The most distinctive feature of this site is a phenylalanine, held in a loop of the target where a binder's helices can close around it. The target is an ester cyclase from a Chloroflexota bacterium, and the binder is a small protein of 93 residues built from helices. Every structure and outcome below was computed, not measured: the effect of each substitution was inferred from how confidently a structure-prediction model docked the two chains.

Target sequence: MPSLARARGREGESEMSAEENKALIRRVTEEVFSQGKTEAIDRYYAPNWVLHDAPPNAGESRDALKQVLNVIRGGFPDVRARIDLIVAEGDLVAYHTISEGTHTKEYFGVAPTGKRVTLRQLNIDRIRDGKIVESWSESFGQGFHYQLTGKAPPVPAAAR

Starting binder sequence: SESEEIDREVDALMADLEAALRQFGQAGDLLDALRFRLSELDELSLADQRAILEELRRTRDEVRAAPPSEQLTILSDFASRLNRMIEEAEARQ

Folding the sequences together gives this model.
């Protein structure tokens, strides 16, 4: 039957499969976001990596990510991230993470409370040549300061 | 009043810090802790409010002058000093 020849055209579509891309994201999540190996960011993220929905970084976007993660771990040394949903198609991986930590050190002026915080994020990463080249990320729920203190940021004086 | 003027300048300095730190996608959340502590200034003496405002001005200038790799550390260090300054001011009352 000549109509079966079309089924073969789907082999070899990608040198990195969807499963390999998901495995990369799982390694990054474990090494960088759970173990705190922020120096590994240079191995997993491209030098020209872009985080969408943030203003362009005049310097290195990877350096900004390292700074944020180091500040968070400074207040929550036990912070760990886990993936509870992950899908991939082509060079894109979409995944949801749940990060949790305990407030055991000073965090941006707030003395240790012993409270646990949670950060839930939805992420999309594009992977090229074994590196993350661009990302989209959104966080859900209350920020850490609210979770620690129960207090919302004040309304600016001009608006009151 | 002078306290209301201080509040307006605090808001402006925090906006400057947010703009300077915009490259960090979590900048708003990181600055919320400082905004909360700074909202308590009107409960302190005017002398203490002025001292804290001066430290915030210095911090804004320092952040603007620093390379991106140092900016969050500078801000975190200010947050620690701010907490100490407020605690000392509250202890005097």

The phenylalanine is the target's Phe108. In the starting design, the binder's helices 2 and 4 both pressed against it, through Leu30, Leu34, Leu75, Ser76 and Ala79. To one side lay a target helix with a largely greasy face (Ala64, Gln67, Val68, Val71), met by the binder's Phe24 and Leu72. To the other lay the target's His145, Lys151 and Pro154, met by helix 2. Each round below tested substitutions on the incumbent, the best design so far.

## Round 1: positions 33, 79 and 83

The substitutions were alanine 33 to leucine, alanine 79 to glutamate and asparagine 83 to tyrosine. In the binder, Ala33 sat against the target's His145, Ala79 against Phe108 and Asn83 against Gly109.

Following these substitutions, the target was predicted to be bound far worse than by the incumbent, which stayed in place. The model found no dependable arrangement, so no new contacts can be read. One plausible reason is that Glu79 put a charge where a small, nonpolar side chain had met an aromatic ring, but the three changes were not separated.

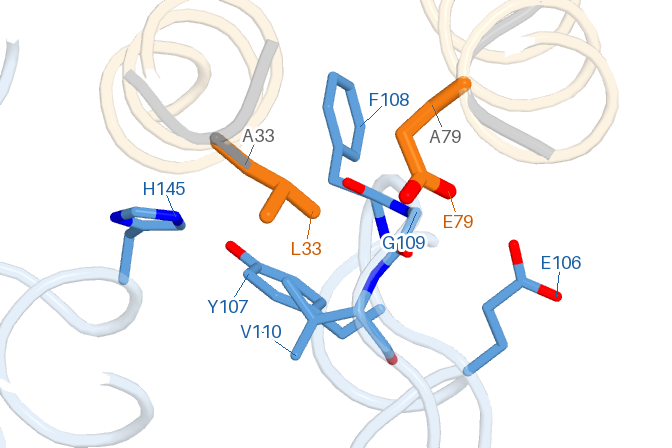
Alanine 79 to glutamate and alanine 33 to leucine, modelled on the earlier pose near the target's Phe108 and His145, with old side chains gray, new ones orange and target residues blue. Only one of the repeated predictions is pictured each time, with dashes for its possible hydrogen bonds; the discussion ignores those that don't recur across predictions.

## Round 2: positions 27 and 36

The substitutions were alanine 27 to glycine and phenylalanine 36 to valine, both in helix 2. Ala27 had no steady contact with the target; Phe36 lay against the target's His145 and Lys151.

The pair was likely a large improvement, and it became the incumbent. Val36 kept both contacts and added the target's Ala152 and Pro153. The whole pose shifted: Gln26 now reached Ile72, Asp29 reached Phe108, and the backbone of Pro68 hydrogen-bonded to Gln67, while Leu30 left Tyr107 and Leu75 left Phe108. Perhaps the smaller valine allowed a closer fit, though glycine 27 may have contributed.

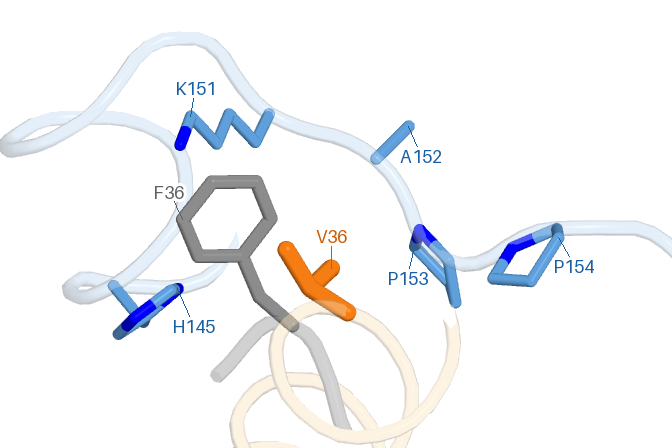
Phenylalanine 36 to valine in the binder, beside the target's His145, Lys151, Ala152 and Pro153.

## Round 3: positions 7 and 72

The substitutions were aspartate 7 to serine and leucine 72 to proline. Asp7 had formed a salt bridge with the target's Arg160. Leu72, in helix 4, packed against Gln67, Val68, Val71 and Phe108, and its backbone hydrogen-bonded to Gln67.

Here is the call for the pair: binding was predicted to be far down, and the incumbent stayed. Ser7 had no steady contact. Pro72 kept Gln67 and Val68 but lost Val71, Phe108 and the hydrogen bond. The pose shifted again, and Val36 lost Lys151 and Ala152. Losing both the salt bridge and part of the greasy contact may explain the drop; their shares are unknown.

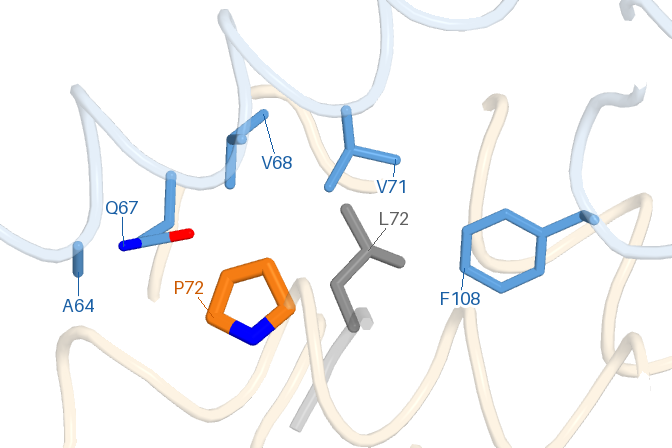
Leucine 72 to proline in the binder, facing the target's Gln67, Val68, Val71 and Phe108.

## Round 4: positions 21, 39 and 72

The substitutions were leucine 21 to serine, serine 39 to leucine and leucine 72 to threonine. Leu21 had no steady contact, Ser39 touched the target's Pro154, and Leu72 held the contacts described in round 3.

Following these substitutions, the target was expected to be bound far worse than by the incumbent, which was kept. No trustworthy interface emerged to inspect. Threonine is smaller and more polar than leucine, a likely poor match for Val68, Val71 and Phe108, but the other two changes could also have done harm.

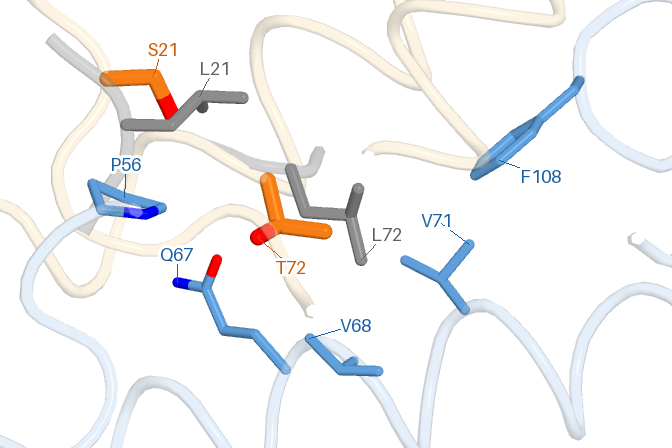
Leucine 72 to threonine and leucine 21 to serine in the binder, with the target's Gln67, Val68, Val71 and Phe108.

## Round 5: positions 23 and 71

The substitutions were glutamine 23 to lysine and glutamine 71 to methionine. Gln23 only grazed the target's Ala64, Gln67 and Val68. Gln71 hydrogen-bonded to the target's Gln67 through its backbone, not its side chain.

The pair was likely a severe setback, and the incumbent stayed. The predicted docking was too uncertain to show replacement contacts. The old contacts, light at one position and backbone-only at the other, do not explain so large a loss.

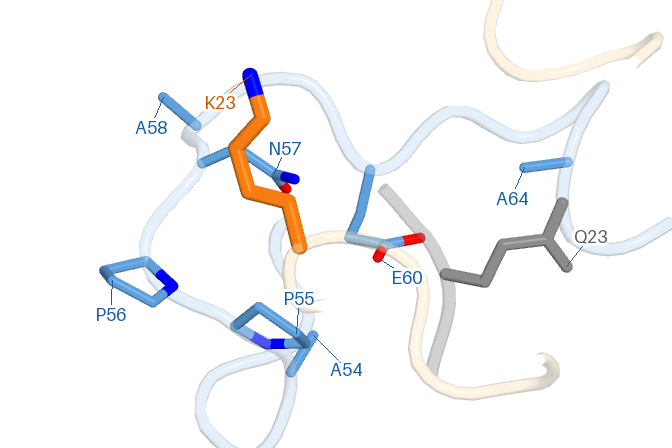
Glutamine 23 to lysine in the binder, modelled on the earlier pose near the target's Pro55, Asn57 and Ala64.

## Round 6: positions 71 and 72

The substitutions were glutamine 71 to tyrosine and leucine 72 to isoleucine. Both residues hydrogen-bonded to the target's Gln67 through their backbones, and Leu72 also supplied greasy packing.

Here is the call for the pair: binding was predicted to be far down, with the incumbent unchanged. Again the model offered no reliable pose. Isoleucine is as greasy as leucine, so lost greasiness cannot be the reason at position 72. Its different shape, or the bulk of Tyr71, might be.

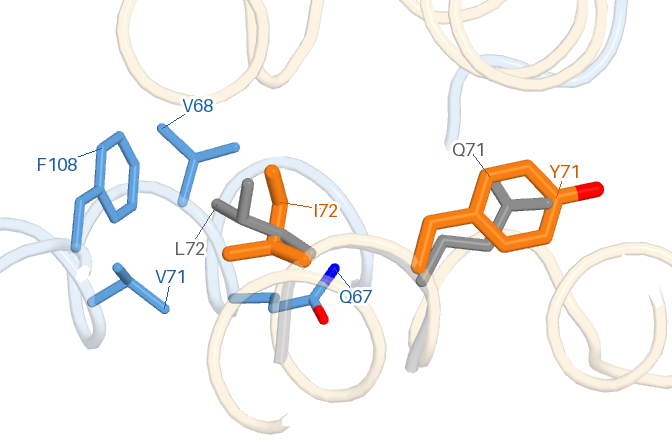
Leucine 72 to isoleucine and glutamine 71 to tyrosine in the binder, modelled on the earlier pose near the target's Gln67, Val68, Val71 and Phe108.

## Round 7: positions 26, 39 and 69

The substitutions were glutamine 26 to histidine, serine 39 to aspartate and serine 69 to lysine. Gln26 packed against the target's Val68 and Ile72, and Ser39 against Pro154. Ser69 lay by Asp63, with a backbone hydrogen bond to Gln67.

Following these substitutions, the target was predicted to be bound far worse than by the incumbent, which remained. The new contacts could not be resolved. Charge alone would have favored a lysine near the target's Asp63, so that simple argument does not account for the result, and the cause stays open.

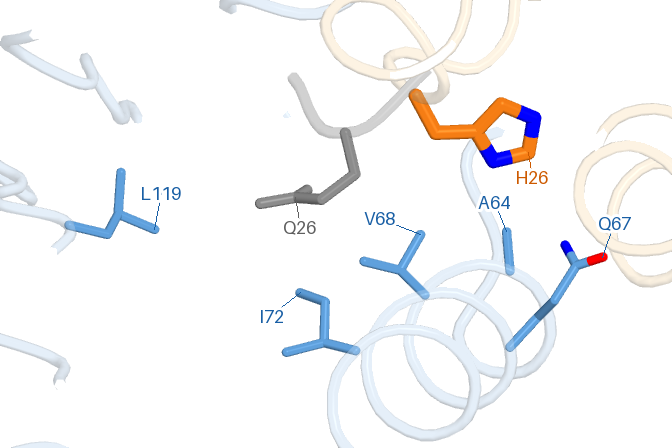
Glutamine 26 to histidine in the binder, modelled on the earlier pose near the target's Val68 and Ile72.

## Round 8: positions 22 and 33

The substitutions were arginine 22 to tyrosine and alanine 33 to valine. Arg22 made only slight contact with the target's Asn57; Ala33 packed against Phe108 and His145.

The pair was likely a setback, and the incumbent was retained. Tyr22 gained the target's Ala54, Pro55 and Ala64, and Val33 kept both old contacts. Elsewhere Leu75 gained Phe108, but Gln26 lost Ile72, Asp29 lost Phe108 and Val36 lost Ala152. The added bulk may have cost more at neighboring positions than it earned locally.

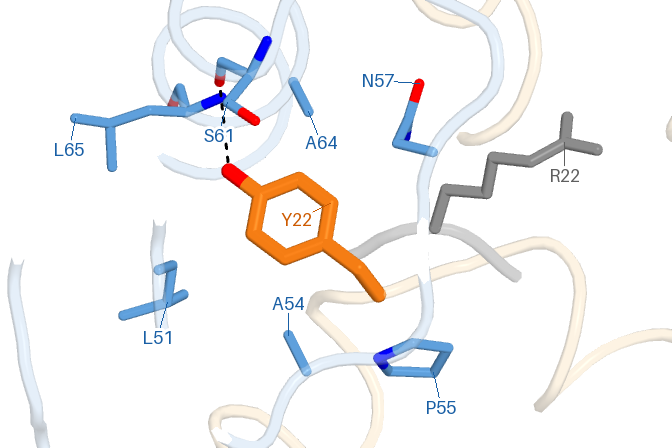
Arginine 22 to tyrosine in the binder, beside the target's Ala54, Pro55 and Ala64.

## Round 9: positions 22, 30 and 76

The substitutions were arginine 22 to tyrosine once more, leucine 30 to isoleucine and serine 76 to tyrosine. Arg22 was still a marginal contact, while Leu30 and Ser76 both packed against the target's Phe108.

Here is the call for the trio: binding was predicted to be far down, and the incumbent stayed. No pose was firm enough to interpret. Tyr76 is much larger than serine and may have crowded Phe108, though the trio was tested only together.

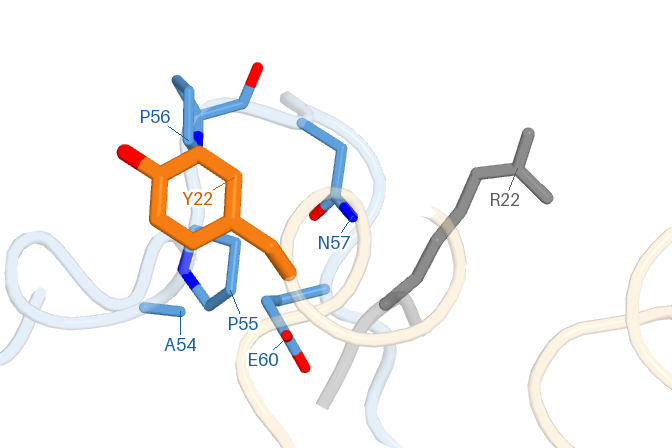
Arginine 22 to tyrosine in the binder, modelled on the earlier pose near the target's Pro55 and Asn57.

## Round 10: positions 24 and 71

The substitutions were phenylalanine 24 to valine and glutamine 71 to serine. Phe24 packed against the target's Trp49, Leu51 and Leu65; Gln71 still offered its backbone hydrogen bond to Gln67.

Following this pair, the target was expected to be bound far worse than by the incumbent, which held its place. The contacts after the change were left undefined. Valine is smaller and not aromatic, so it probably filled the greasy surroundings less well, but Ser71 may share the blame.

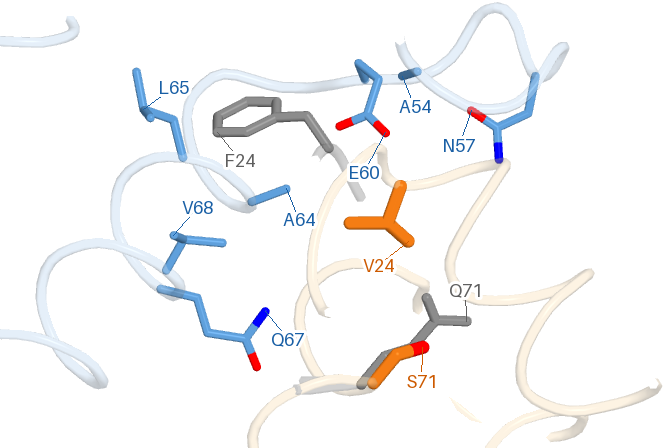
Phenylalanine 24 to valine and glutamine 71 to serine in the binder, modelled on the earlier pose near the target's Leu65, Gln67 and Val68.

## Round 11: positions 29 and 36

The substitutions were aspartate 29 to valine and valine 36 to lysine. Asp29 packed against the target's Phe108 and Gly143, and its side chain hydrogen-bonded to the backbone of Phe144. Val36 sat among His145, Lys151, Ala152 and Pro153.

The pair was likely a severe setback, and the incumbent stayed. The model could not place the new side chains with confidence. Valine's side chain cannot hydrogen-bond, and Lys36 brought a positive charge close to the target's Lys151; either could have hurt.

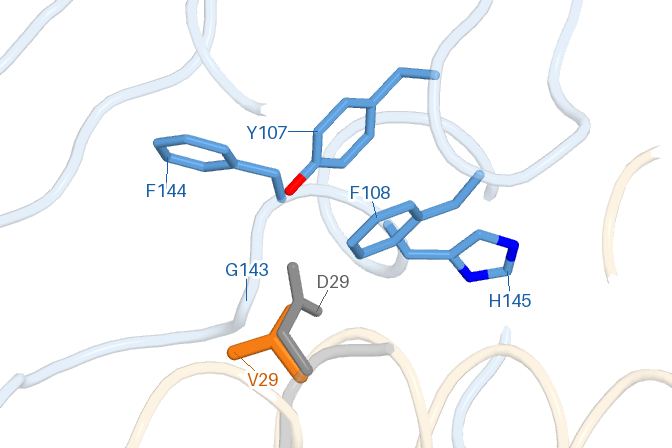
Aspartate 29 to valine in the binder, modelled on the earlier pose near the target's Phe108, Gly143 and Phe144.

## Round 12: positions 26, 42 and 73

The substitutions were glutamine 26 to phenylalanine, aspartate 42 to proline and threonine 73 to glutamine. Gln26 packed against the target's Val68 and Ile72, and Asp42 had no steady contact. Thr73 hydrogen-bonded to Gln67 through both backbone and side chain.

Here is the call for the trio: binding was predicted to be up, and this design became the incumbent. Phe26 kept Val68 and Ile72, Pro42 still touched nothing steadily, and Gln73 fell to light contact with Gln67 and Val71. Asn83's side chain gained a hydrogen bond to the backbone of Gly109. A greasy ring suits Val68 and Ile72 better than an amide, a likely but unisolated source of the gain.

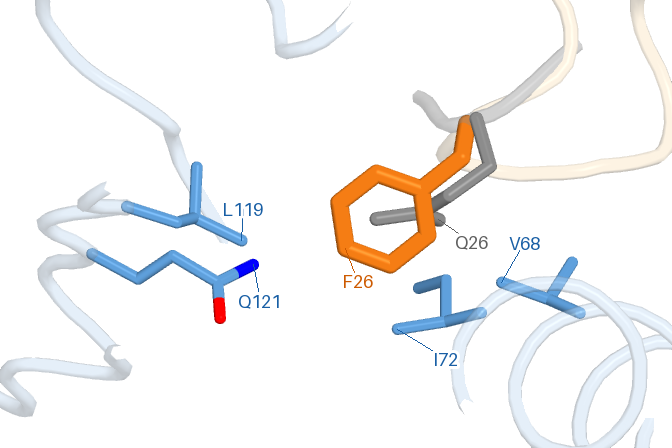
Glutamine 26 to phenylalanine in the binder, facing the target's Val68 and Ile72.

## Round 13: positions 33 and 80

The substitutions were alanine 33 to isoleucine and serine 80 to alanine. Ala33 packed against the target's Phe108 and His145; Ser80's side chain hydrogen-bonded to Glu106.

Following this pair, the target was predicted to be bound worse than by the incumbent, which was kept. Ile33 held both contacts, but Ala80 only brushed Glu106 and Gly109, and Asp29 lost Gly143. Alanine's side chain cannot hydrogen-bond, so the lost link to Glu106 is a reasonable suspect.

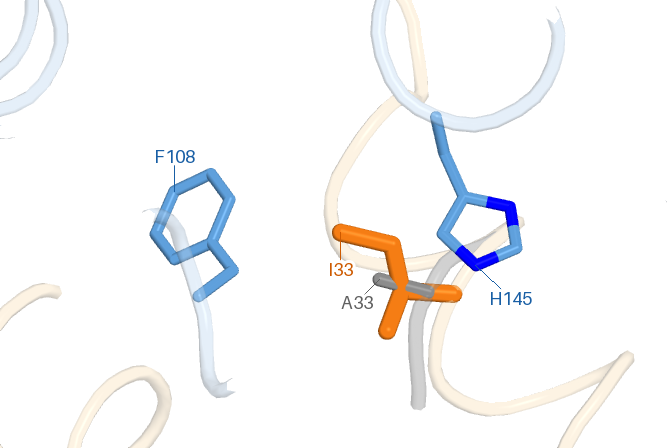
Alanine 33 to isoleucine in the binder, beside the target's Phe108 and His145.

## Round 14: positions 75 and 83

The substitutions were leucine 75 to alanine and asparagine 83 to serine. Leu75 had no steady contact by this stage. Asn83 packed against the target's Gly109, and its side chain hydrogen-bonded to that residue's backbone.

The pair was likely an improvement, and it became the incumbent. Ala75 still made no steady contact, Ser83 kept both of Asn83's interactions, and Ala33 lost Phe108. Nothing in these contacts explains the gain.

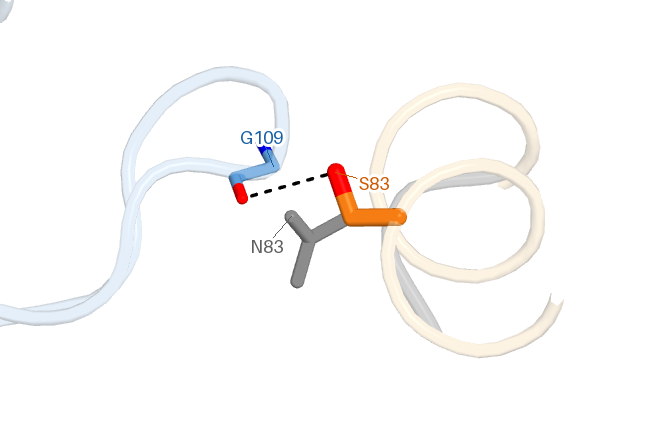
Asparagine 83 to serine in the binder, next to the target's Gly109.

## Round 15: positions 30 and 68

The substitutions were leucine 30 to proline and proline 68 to threonine. Leu30 packed against the target's Phe108, and Pro68's backbone hydrogen-bonded to Gln67.

Here is the call for the pair: binding was predicted to be flat, so the incumbent was not replaced. Pro30 kept Phe108. Thr68 gave up the hydrogen bond but packed against Glu60, Asp63 and Ala64, while Ala33 regained Phe108. Gains and losses may simply have offset each other.

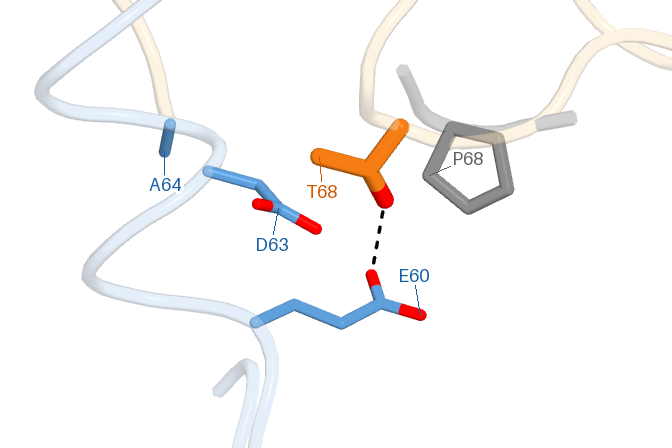
Proline 68 to threonine in the binder, near the target's Glu60, Asp63 and Ala64.

## The final design

The design from round 14 finished as the overall best, and was predicted to bind far better than the starting one.

Final binder sequence: SESEEIDREVDALMADLEAALRQFGFGGDLLDALRVRLSELPELSLADQRAILEELRRTRDEVRAAPPSEQLQIASDFASRLSRMIEEAEARQ

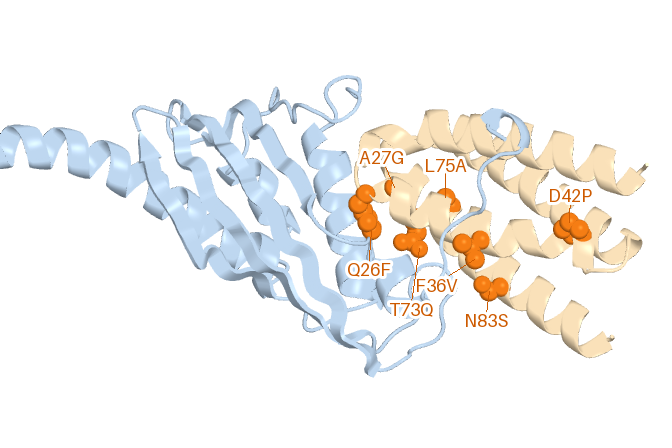
The whole final complex, with the target pale blue, the binder pale orange and the side chains that differ from the start shown as orange spheres.

## What this target wants from a binder

The predictions favor a greasy patch against the target's helix: Phe24, Phe26 and Leu72 facing Ala64, Val68, Val71 and Ile72. Proline, threonine and isoleucine at position 72 all coincided with large losses, always alongside other changes, so leucine is the safer choice there.

Around Phe108, they favor close but modest packing. Small residues at 33, 76 and 79 served the best design, and each round that enlarged one of them fared worse, though never in isolation. Polar groups belong at the edges: Asp29 reaching the backbone of Phe144 and His145, Ser80 meeting Glu106, and Ser83 meeting the backbone of Gly109. At position 36, a compact, greasy valine suits His145, Ala152 and Pro153, and a lysine is best avoided.

Some advice rests on pattern alone. Substitutions at 71 and 39 accompanied large losses every time, whatever the new side chain, so Gln71 and Ser39 are best left alone. Tyrosine at 22 gained contacts in one round, yet both rounds that included it did worse: more contact is not always better predicted binding.